A tryptophan sits on a strand of the NMCC_0638 family (lipo)protein from Methylibium sp., offering its broad ring to a binder. That protein is our target, and the binder is a nanobody. Every structure and binding effect here comes from computation, not measurement.

Target sequence: MAGIASAQRAEPVFTVPPAAVLDDADVAPRSEAQQRAEDAIALFRSVCADAPGETTAQVDRALAAGLRPHAGEGGSDADALLGGSPGQVFAPPGRGAVLQVALAENGRCTVWAERAEGPAVKAGFAGVIDTLRARGAKVRVIGERIVERGGSWRQQSAFEVRDEHGARSFDAVTLLAERPGMQVLSSAPRGAGSRTVKP

Starting nanobody: QVQLQESGGGLVQAGGSLRLSCAASGSVPRIYITGWYRQAPGKEREFVAGINSRDRTAYADSVKGRFTISRDNDTVYLQMNSLKPEDTAVYYCAAQIRLSDDQDYSQLYWGQGTQVTVSS

The two are predicted to dock like this:
């Protein structure tokens, strides 16, 4: 499984690369896909949303969720999951890593999920944002778009959240239909991974 | 600014048909009307149907087989057949600007919406 990172137009509305995903022919049963969506959201909330900028806590929470440092050969898979930034990837032991966490040194925290129910992931992501708003964060929708690649249709949603942890971008790429594929939940400090705006 | 004009909404009995259309006004290079969303009262706006710049299409599961999206020149249509009361909503067309040939797109831009009401 490989993704190609490239959000190059500076002010990163959409800072998470569209994943280049392998087509997994097996579609998970609906109850399993729903559970994976819930697990992905719980992981994103715990590691990314609730521990922003706290790298030690983020690592501890990934380990507590049963993930381990990525042991892949060559490092190219880690580069794709990190979007080309230095950092660390955490994955379940063994093969078939369907939920992974990427912690970039620039502060980006990303959950990669495969074979999860797309509308449930989207709804759960919105729930994370709603929880932050309920705690007093100022939330602004900064963009929505449709991304289609190779017959796979995704919606990308981006929010800016301002609270006691500063300004952060929250970005999700979710499937519009129940098909195999990679989905992404990400948060980053504003300005992470981007420097220049070009028209 | 991109301005999108929806038309074709109205009141129809269950089992009936409506055809929505959407056009962009103004001179906006590389604007692509990319599809339709809908919003019922008290609910989130949801995806209905999409069409990309190469006329590939996608549909929400709830409308597959009943709705057909198409494009003719710069106008995008949504043919809605076998309508159900659950289809009652404000229908919004959406557009994106193609920023590069590498499928880099702007955020979605929305029309003002057109009401579709399906009576039982």
């Amino acid at each position: 499984m490989a993704g190609i990172a490239s959000a190059q137009r500076a002010e990163p509305v959409f800072t998470v690369p569209p994943a280049a995903v392998l087509d997994d022919a097996d579609v998970a049963p609906r109850s399993e896909a729903q559970q994976r969506a819930e697990d992905a959201i719980a992981l994103f909330r715990s590691v990314c949303a609730d521990a922003p900028g706290e790298t030690t806590a983020q690592v501890d929470r990934a380990l507590a969720a049963g993930l381990r440092p990525h042991a892949g050969e060559g490092g190219s898979d880690a580069d794709a999951l990190l979007g080309g930034s230095p950092g660390q990837v955490f994955a379940p032991p063994g093969r078939g890593a369907v939920l992974q966490v990427a912690l970039a040194e620039n502060g980006r925290c990303t959950v990669w999920a495969e074979r999860a129910e797309g509308p449930a992931v989207k709804a759960g992501f919105a729930g994370v944002i709603d929880t932050l708003r309920a705690r007093g964060a100022k939330v602004r929708v900064i963009g929505e778009r449709i991304v289609e690649r190779g017959g796979s249709w995704r919606q990308q949603s981006a929010f800016e959240v301002r609270d006691e942890h500063g300004a952060r971008s929250f970005d999700a790429v979710t499937l519009l239909a129940e098909r195999p594929g990679m989905q992404v939940l990400s948060s980053a400090p504003r300005g992470a991974g981007s420097r220049t705006v070009k028209p | 600014q991109v301005q999108l004009q929806e038309s074709g909404g109205g009141l129809v009995q269950a089992g009936g048909s409506l055809r929505l259309s959407c056009a962009a006004s103004g001179s906006v290079p590389r604007i692509y009307i990319t599809g339709w969303y809908r919003q019922a009262p008290g609910k989130e706006r949801e995806f209905v149907a999409g069409i990309n710049s190469r006329d590939r299409t996608a549909y929400a599961d709830s409308v597959k087989g009943r709705f057909t999206i198409s494009r003719d020149n710069d106008t995008v249509y949504l043919q809605m057949n076998s309508l159900k009361p659950e289809d009652t909503a404000v229908y919004y067309c959406a557009a994106q600007i193609r920023l590069s040939d590498d499928q880099d797109y702007s955020q979605l831009y929305w029309g003002q919406g057109t009401q579709v009401t399906v009576s039982s």

Numbering is sequential along each chain, with no antibody scheme. The tryptophan is target W153, and binder CDR2 residues N52 and A58 rest against it. CDR3 follows the target strand from E144 to I146, while framework residues Y37 and F47 meet target I146 and L176. Each candidate is made from the best design so far, called the template.

The first candidate combines I51→D in CDR2 with Q107→Y in CDR3. I51 grazes target W153, and Q107 brushes target F14 and I142 through R145. As a variant of the template, it is a weaker predicted binder. It has no reliable bound arrangement. Position 51 usually faces a nanobody's core, where a charge could be costly, but either mutation may be responsible.

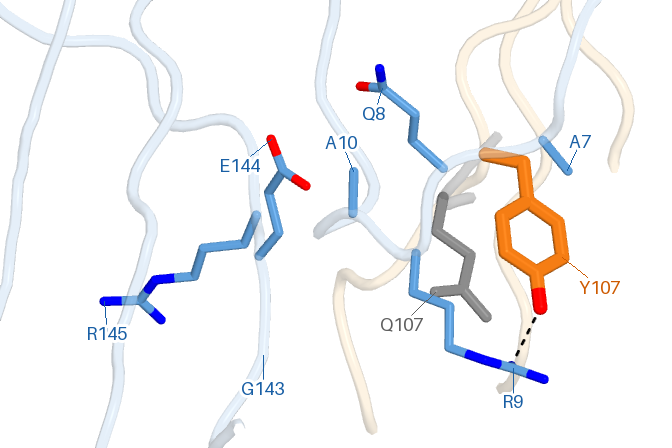
Q107→Y near target G143, E144 and R145, with the old side chain gray, the new one orange and target residues blue. In every panel, a dashed line is a polar contact in that particular model; the description keeps to bonds found in a majority of the models.

R98→P changes a CDR3 residue with no lasting target contact. The variant's affinity is estimated to be higher than the template's, so it becomes the template. Proline makes no steady contact either, but the binder shifts and its Y37 settles against target Q155. Proline restricts the backbone, so it may help by shaping the loop.

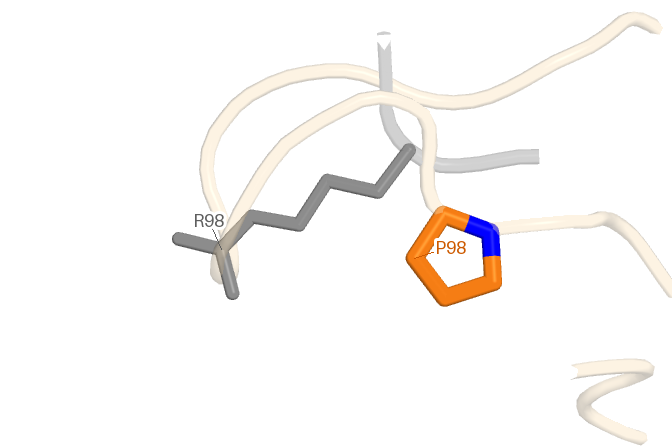
R98→P, with no target residue near enough to draw.

Next comes N52→Y, at an asparagine that hydrogen-bonds to target E148 and leans on W153. Prediction places it far below the template. No convincing complex emerges, perhaps because the bulky ring cannot fit where the small amide made its bond.

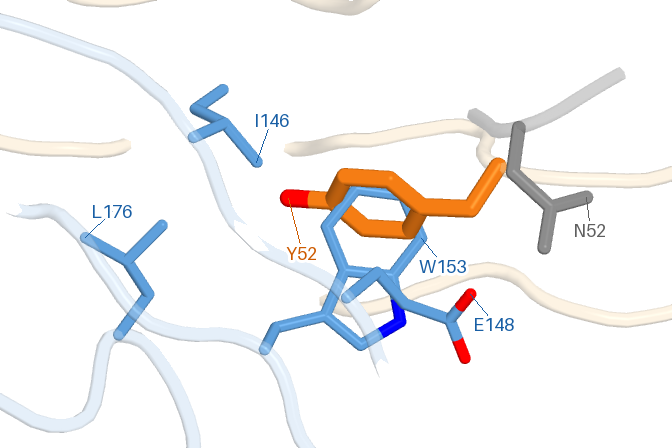
N52→Y overlaid on the template's pose, near target E148 and W153.

L108→I alters a CDR3 leucine that shares a backbone hydrogen bond with target E144 and lies across E144, R145 and I146. This variant is expected to be a far weaker binder than the template. Its placement is uncertain. Isoleucine is similarly greasy but branches nearer the backbone, which suggests that shape matters here.

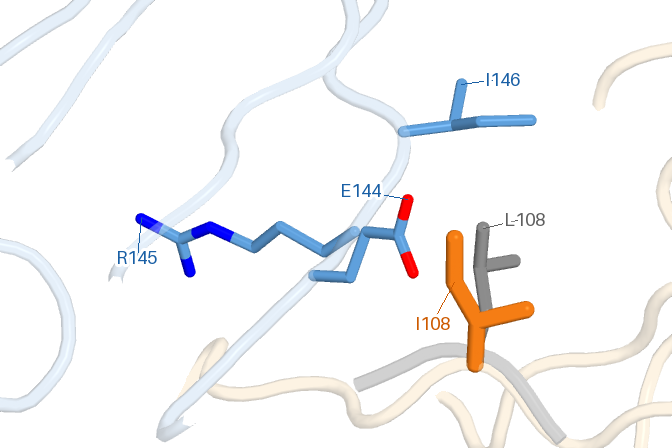
L108→I overlaid on the template's pose, near target E144, R145 and I146.

L108→R gives the same strand-facing position a long, charged side chain. Its affinity is estimated to be far lower than the template's. Again no dependable arrangement appears. Target R145 might repel arginine, but losing leucine's fit would explain both substitutions.

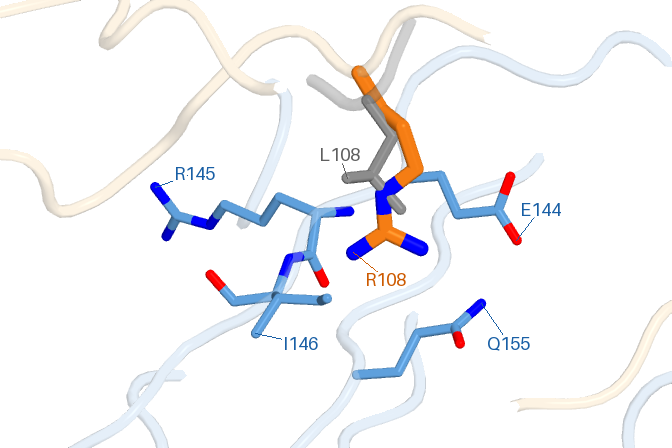
L108→R overlaid on the template's pose, near target E144, R145, I146 and Q155.

The next candidate pairs A58→E with S106→P. A58 rests on target W153, while S106 in CDR3 only skims target R145. Prediction places the pair above the template, and both are carried forward.

E58 keeps the W153 contact, adds target A177 and forms a salt bridge with target R179, while P106 presses against R145. As the binder shifts, its I33 meets target I146, its Q96 meets R145, and its D61 hydrogen-bonds to the backbone of target E178. Binder D104 loses its salt bridge to R145. The new charge pair and closer packing plausibly help, though neither mutation can be credited alone.

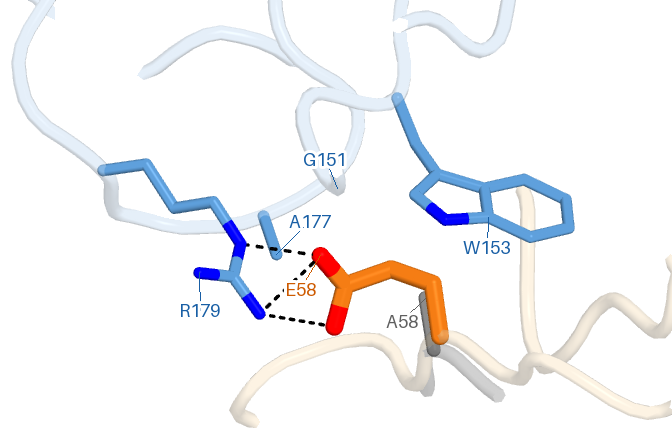
A58→E with target G151, W153, A177 and R179.

I51→R and L108→Y come together, changing a light contact with target W153 and the leucine on target E144 through I146. The result is predicted to be a far weaker binder than the template. It cannot be placed with confidence. This fits a need for leucine at 108, although a charge at 51 could also contribute.

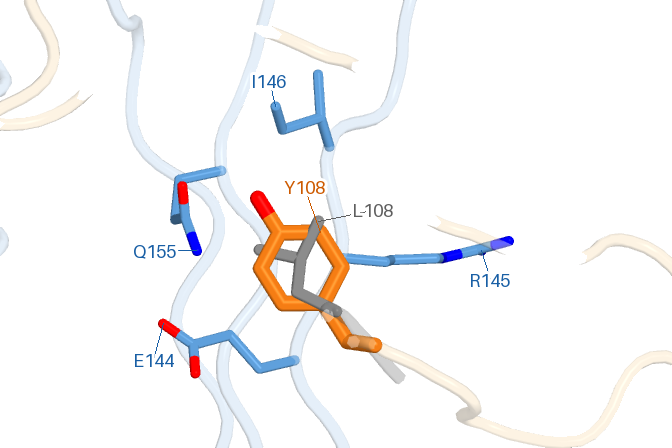
L108→Y overlaid on the template's pose, near target E144, R145, I146 and Q155.

G50→S adds a small side chain where CDR2 just reaches target W153. Estimated affinity is far lower than the template's. There is no trustworthy complex to inspect, but glycine may leave room for the tryptophan that even serine takes away.

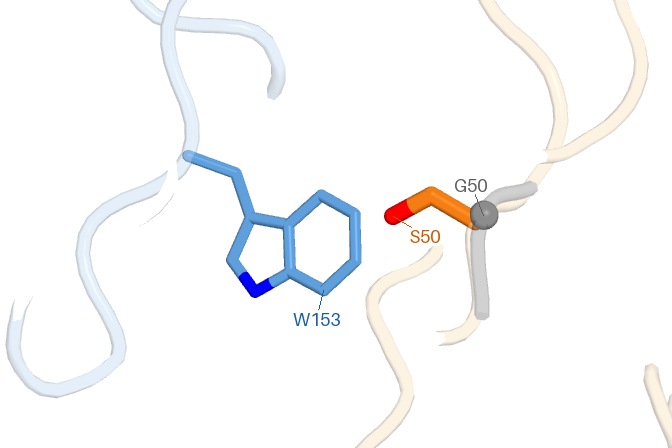
G50→S overlaid on the template's pose, beside target W153.

D104→P replaces a CDR3 aspartate that now has no steady target contact. Computation puts it below the template. Proline finds no lasting partner either, and binder Y37 loses its contact with target I146. Local contacts do not explain the drop; the loop may accommodate proline poorly at this point.

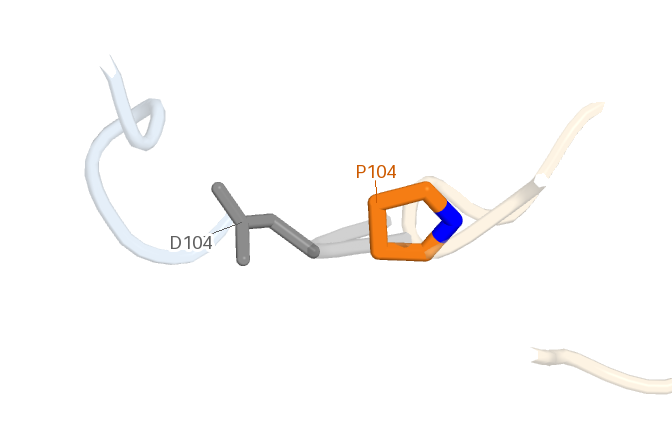
D104→P, with the template overlaid on the new pose and no target residue within drawing range.

Y59→R changes a CDR2 tyrosine that lightly touches target A177. This variant is modelled as a far weaker binder than the template. Arginine touches A177 just as lightly, but the binder moves and its I33 leaves target I146. The tyrosine may therefore support the binding surface indirectly.

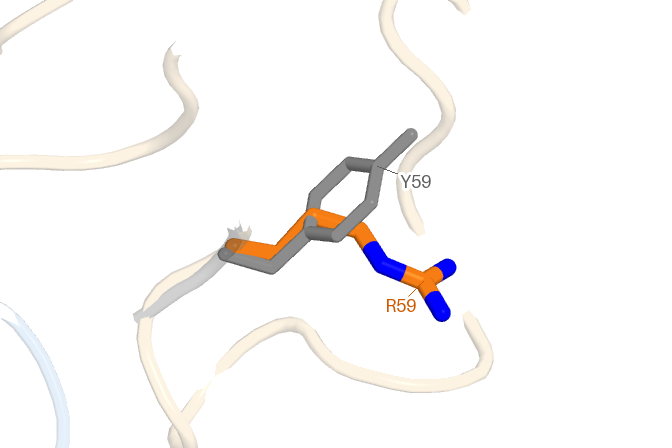
Y59→R, with the template overlaid on the new pose and no target residue close enough to show.

E58→Y exchanges the glutamate that lies against target W153 and A177 and pairs with R179. Its affinity is estimated to be far below the template's. No reliable complex is found. Tyrosine cannot keep the salt bridge, and its ring may crowd a spot that accommodates alanine or glutamate.

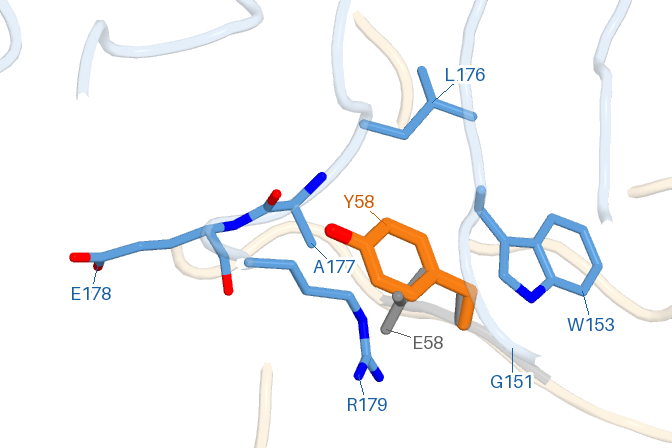
E58→Y overlaid on the template's pose, near target W153, A177 and R179.

R56→H alters a CDR2 residue at the fringe of target W153. Prediction places it level with the template, which stays unchanged. Histidine remains at the fringe, suggesting that this side chain contributes little. Elsewhere, the backbone of binder R45 gains a hydrogen bond to target K122, while binder Q96 stops packing against target I146.

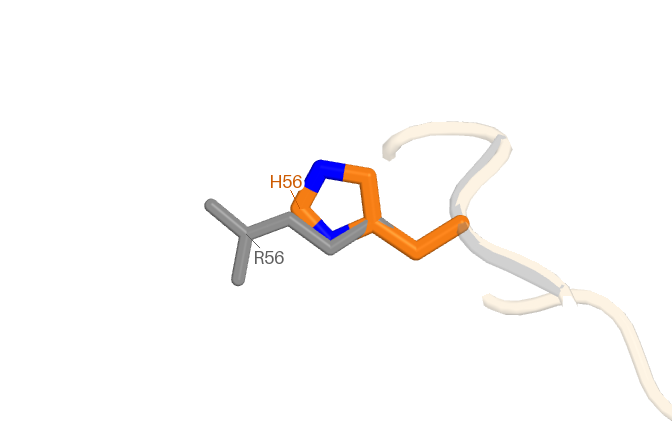
R56→H, with the template overlaid on the new pose and no target residue near enough to draw.

I33→S changes a CDR1 residue that sits against both target I146 and W153. The variant is expected to be a far weaker binder than the template. Its bound position is unresolved. Small, polar serine probably cannot span these two hydrophobic side chains as isoleucine does.

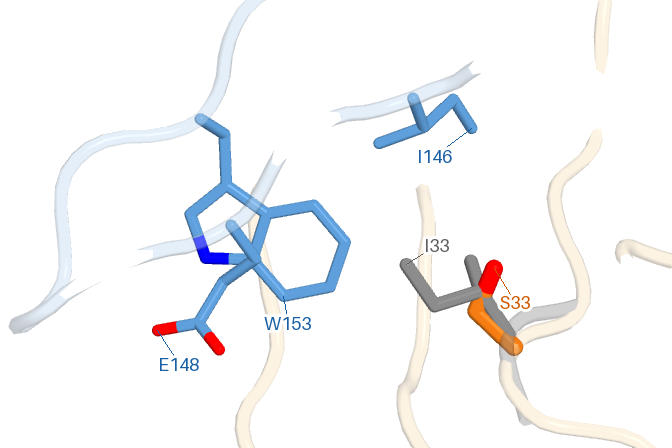
I33→S overlaid on the template's pose, near target I146, E148 and W153.

Y105→E replaces a CDR3 tyrosine that currently rests on target I142. Its affinity is estimated to be higher than the template's, and the mutation is kept. E105 forms a salt bridge with target R145, and the binder shifts. Its E44 meets target A126, its R45 backbone hydrogen-bonds to target K122, and its Q107 bonds to the backbone of target E144. Binder Y37 and P106 lose their packing against target I146 and R145, respectively. Giving R145 an acidic partner again, together with the added contacts, probably outweighs those losses.

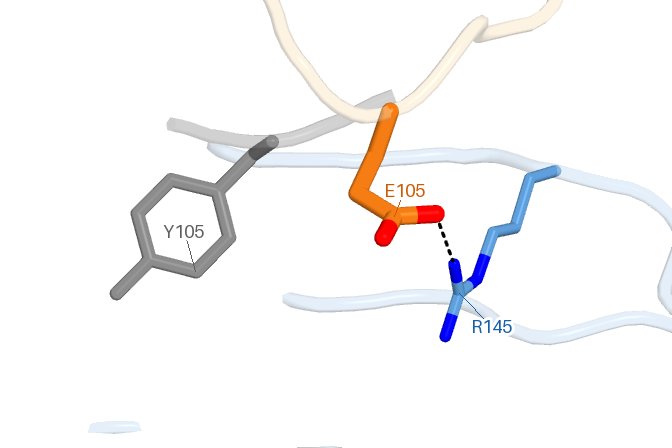
Y105→E beside target R145, with the preceding template overlaid on the new pose.

E58→K with E105→D changes the glutamates paired with target R179 and R145, respectively. Prediction places this candidate far below the template. It yields no dependable arrangement. Lysine may be repelled by R179, and the shorter aspartate may struggle to reach R145, but the two effects cannot be separated.

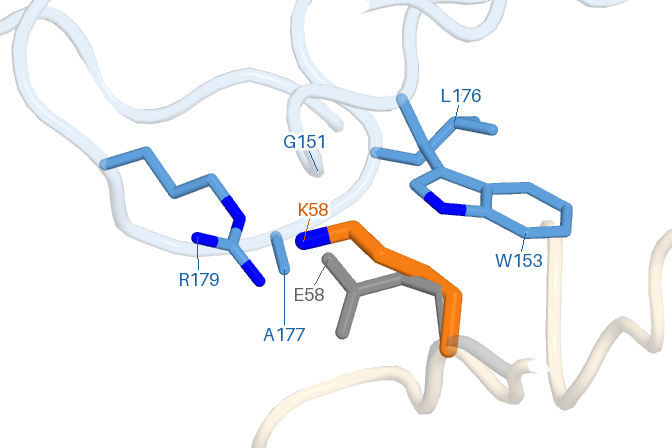
E58→K overlaid on the template's pose, near target W153, A177 and R179.

The best design overall carries A58→E, R98→P, Y105→E and S106→P. It is predicted to bind far better than the starting nanobody, and its interface is modelled with confidence.

Final nanobody: QVQLQESGGGLVQAGGSLRLSCAASGSVPRIYITGWYRQAPGKEREFVAGINSRDRTEYADSVKGRFTISRDNDTVYLQMNSLKPEDTAVYYCAAQIPLSDDQDEPQLYWGQGTQVTVSS

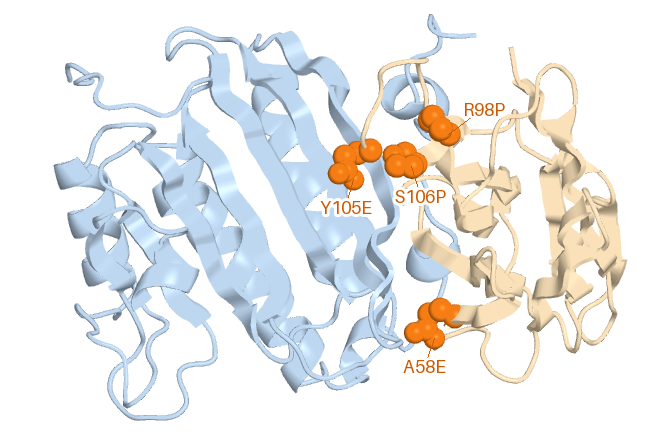
The whole final complex, with the target pale blue, the binder pale orange and side chains that differ from the start as orange spheres.

The predictions favor a binder that fits closely around target W153 and I146, using hydrophobic I33, compact N52 and a bare glycine at 50. Along the target strand from E144 to I146, they favor leucine at binder position 108, with Q96, Q107 and L108 hydrogen-bonding to the target backbone. Glutamates at binder positions 58 and 105 answer target R179 and R145, while framework Y37 and F47 cover target Q155 and L176. In CDR3, proline is favored at 98, accompanies a gain at 106 and is disfavored at 104.

The predictions argue against tyrosine at binder positions 52 and 58, serine at 33 or 50, arginine at 59, and even a conservative replacement of L108. A charge at 51 and lysine at 58 are also suspect, though each appears only alongside another mutation.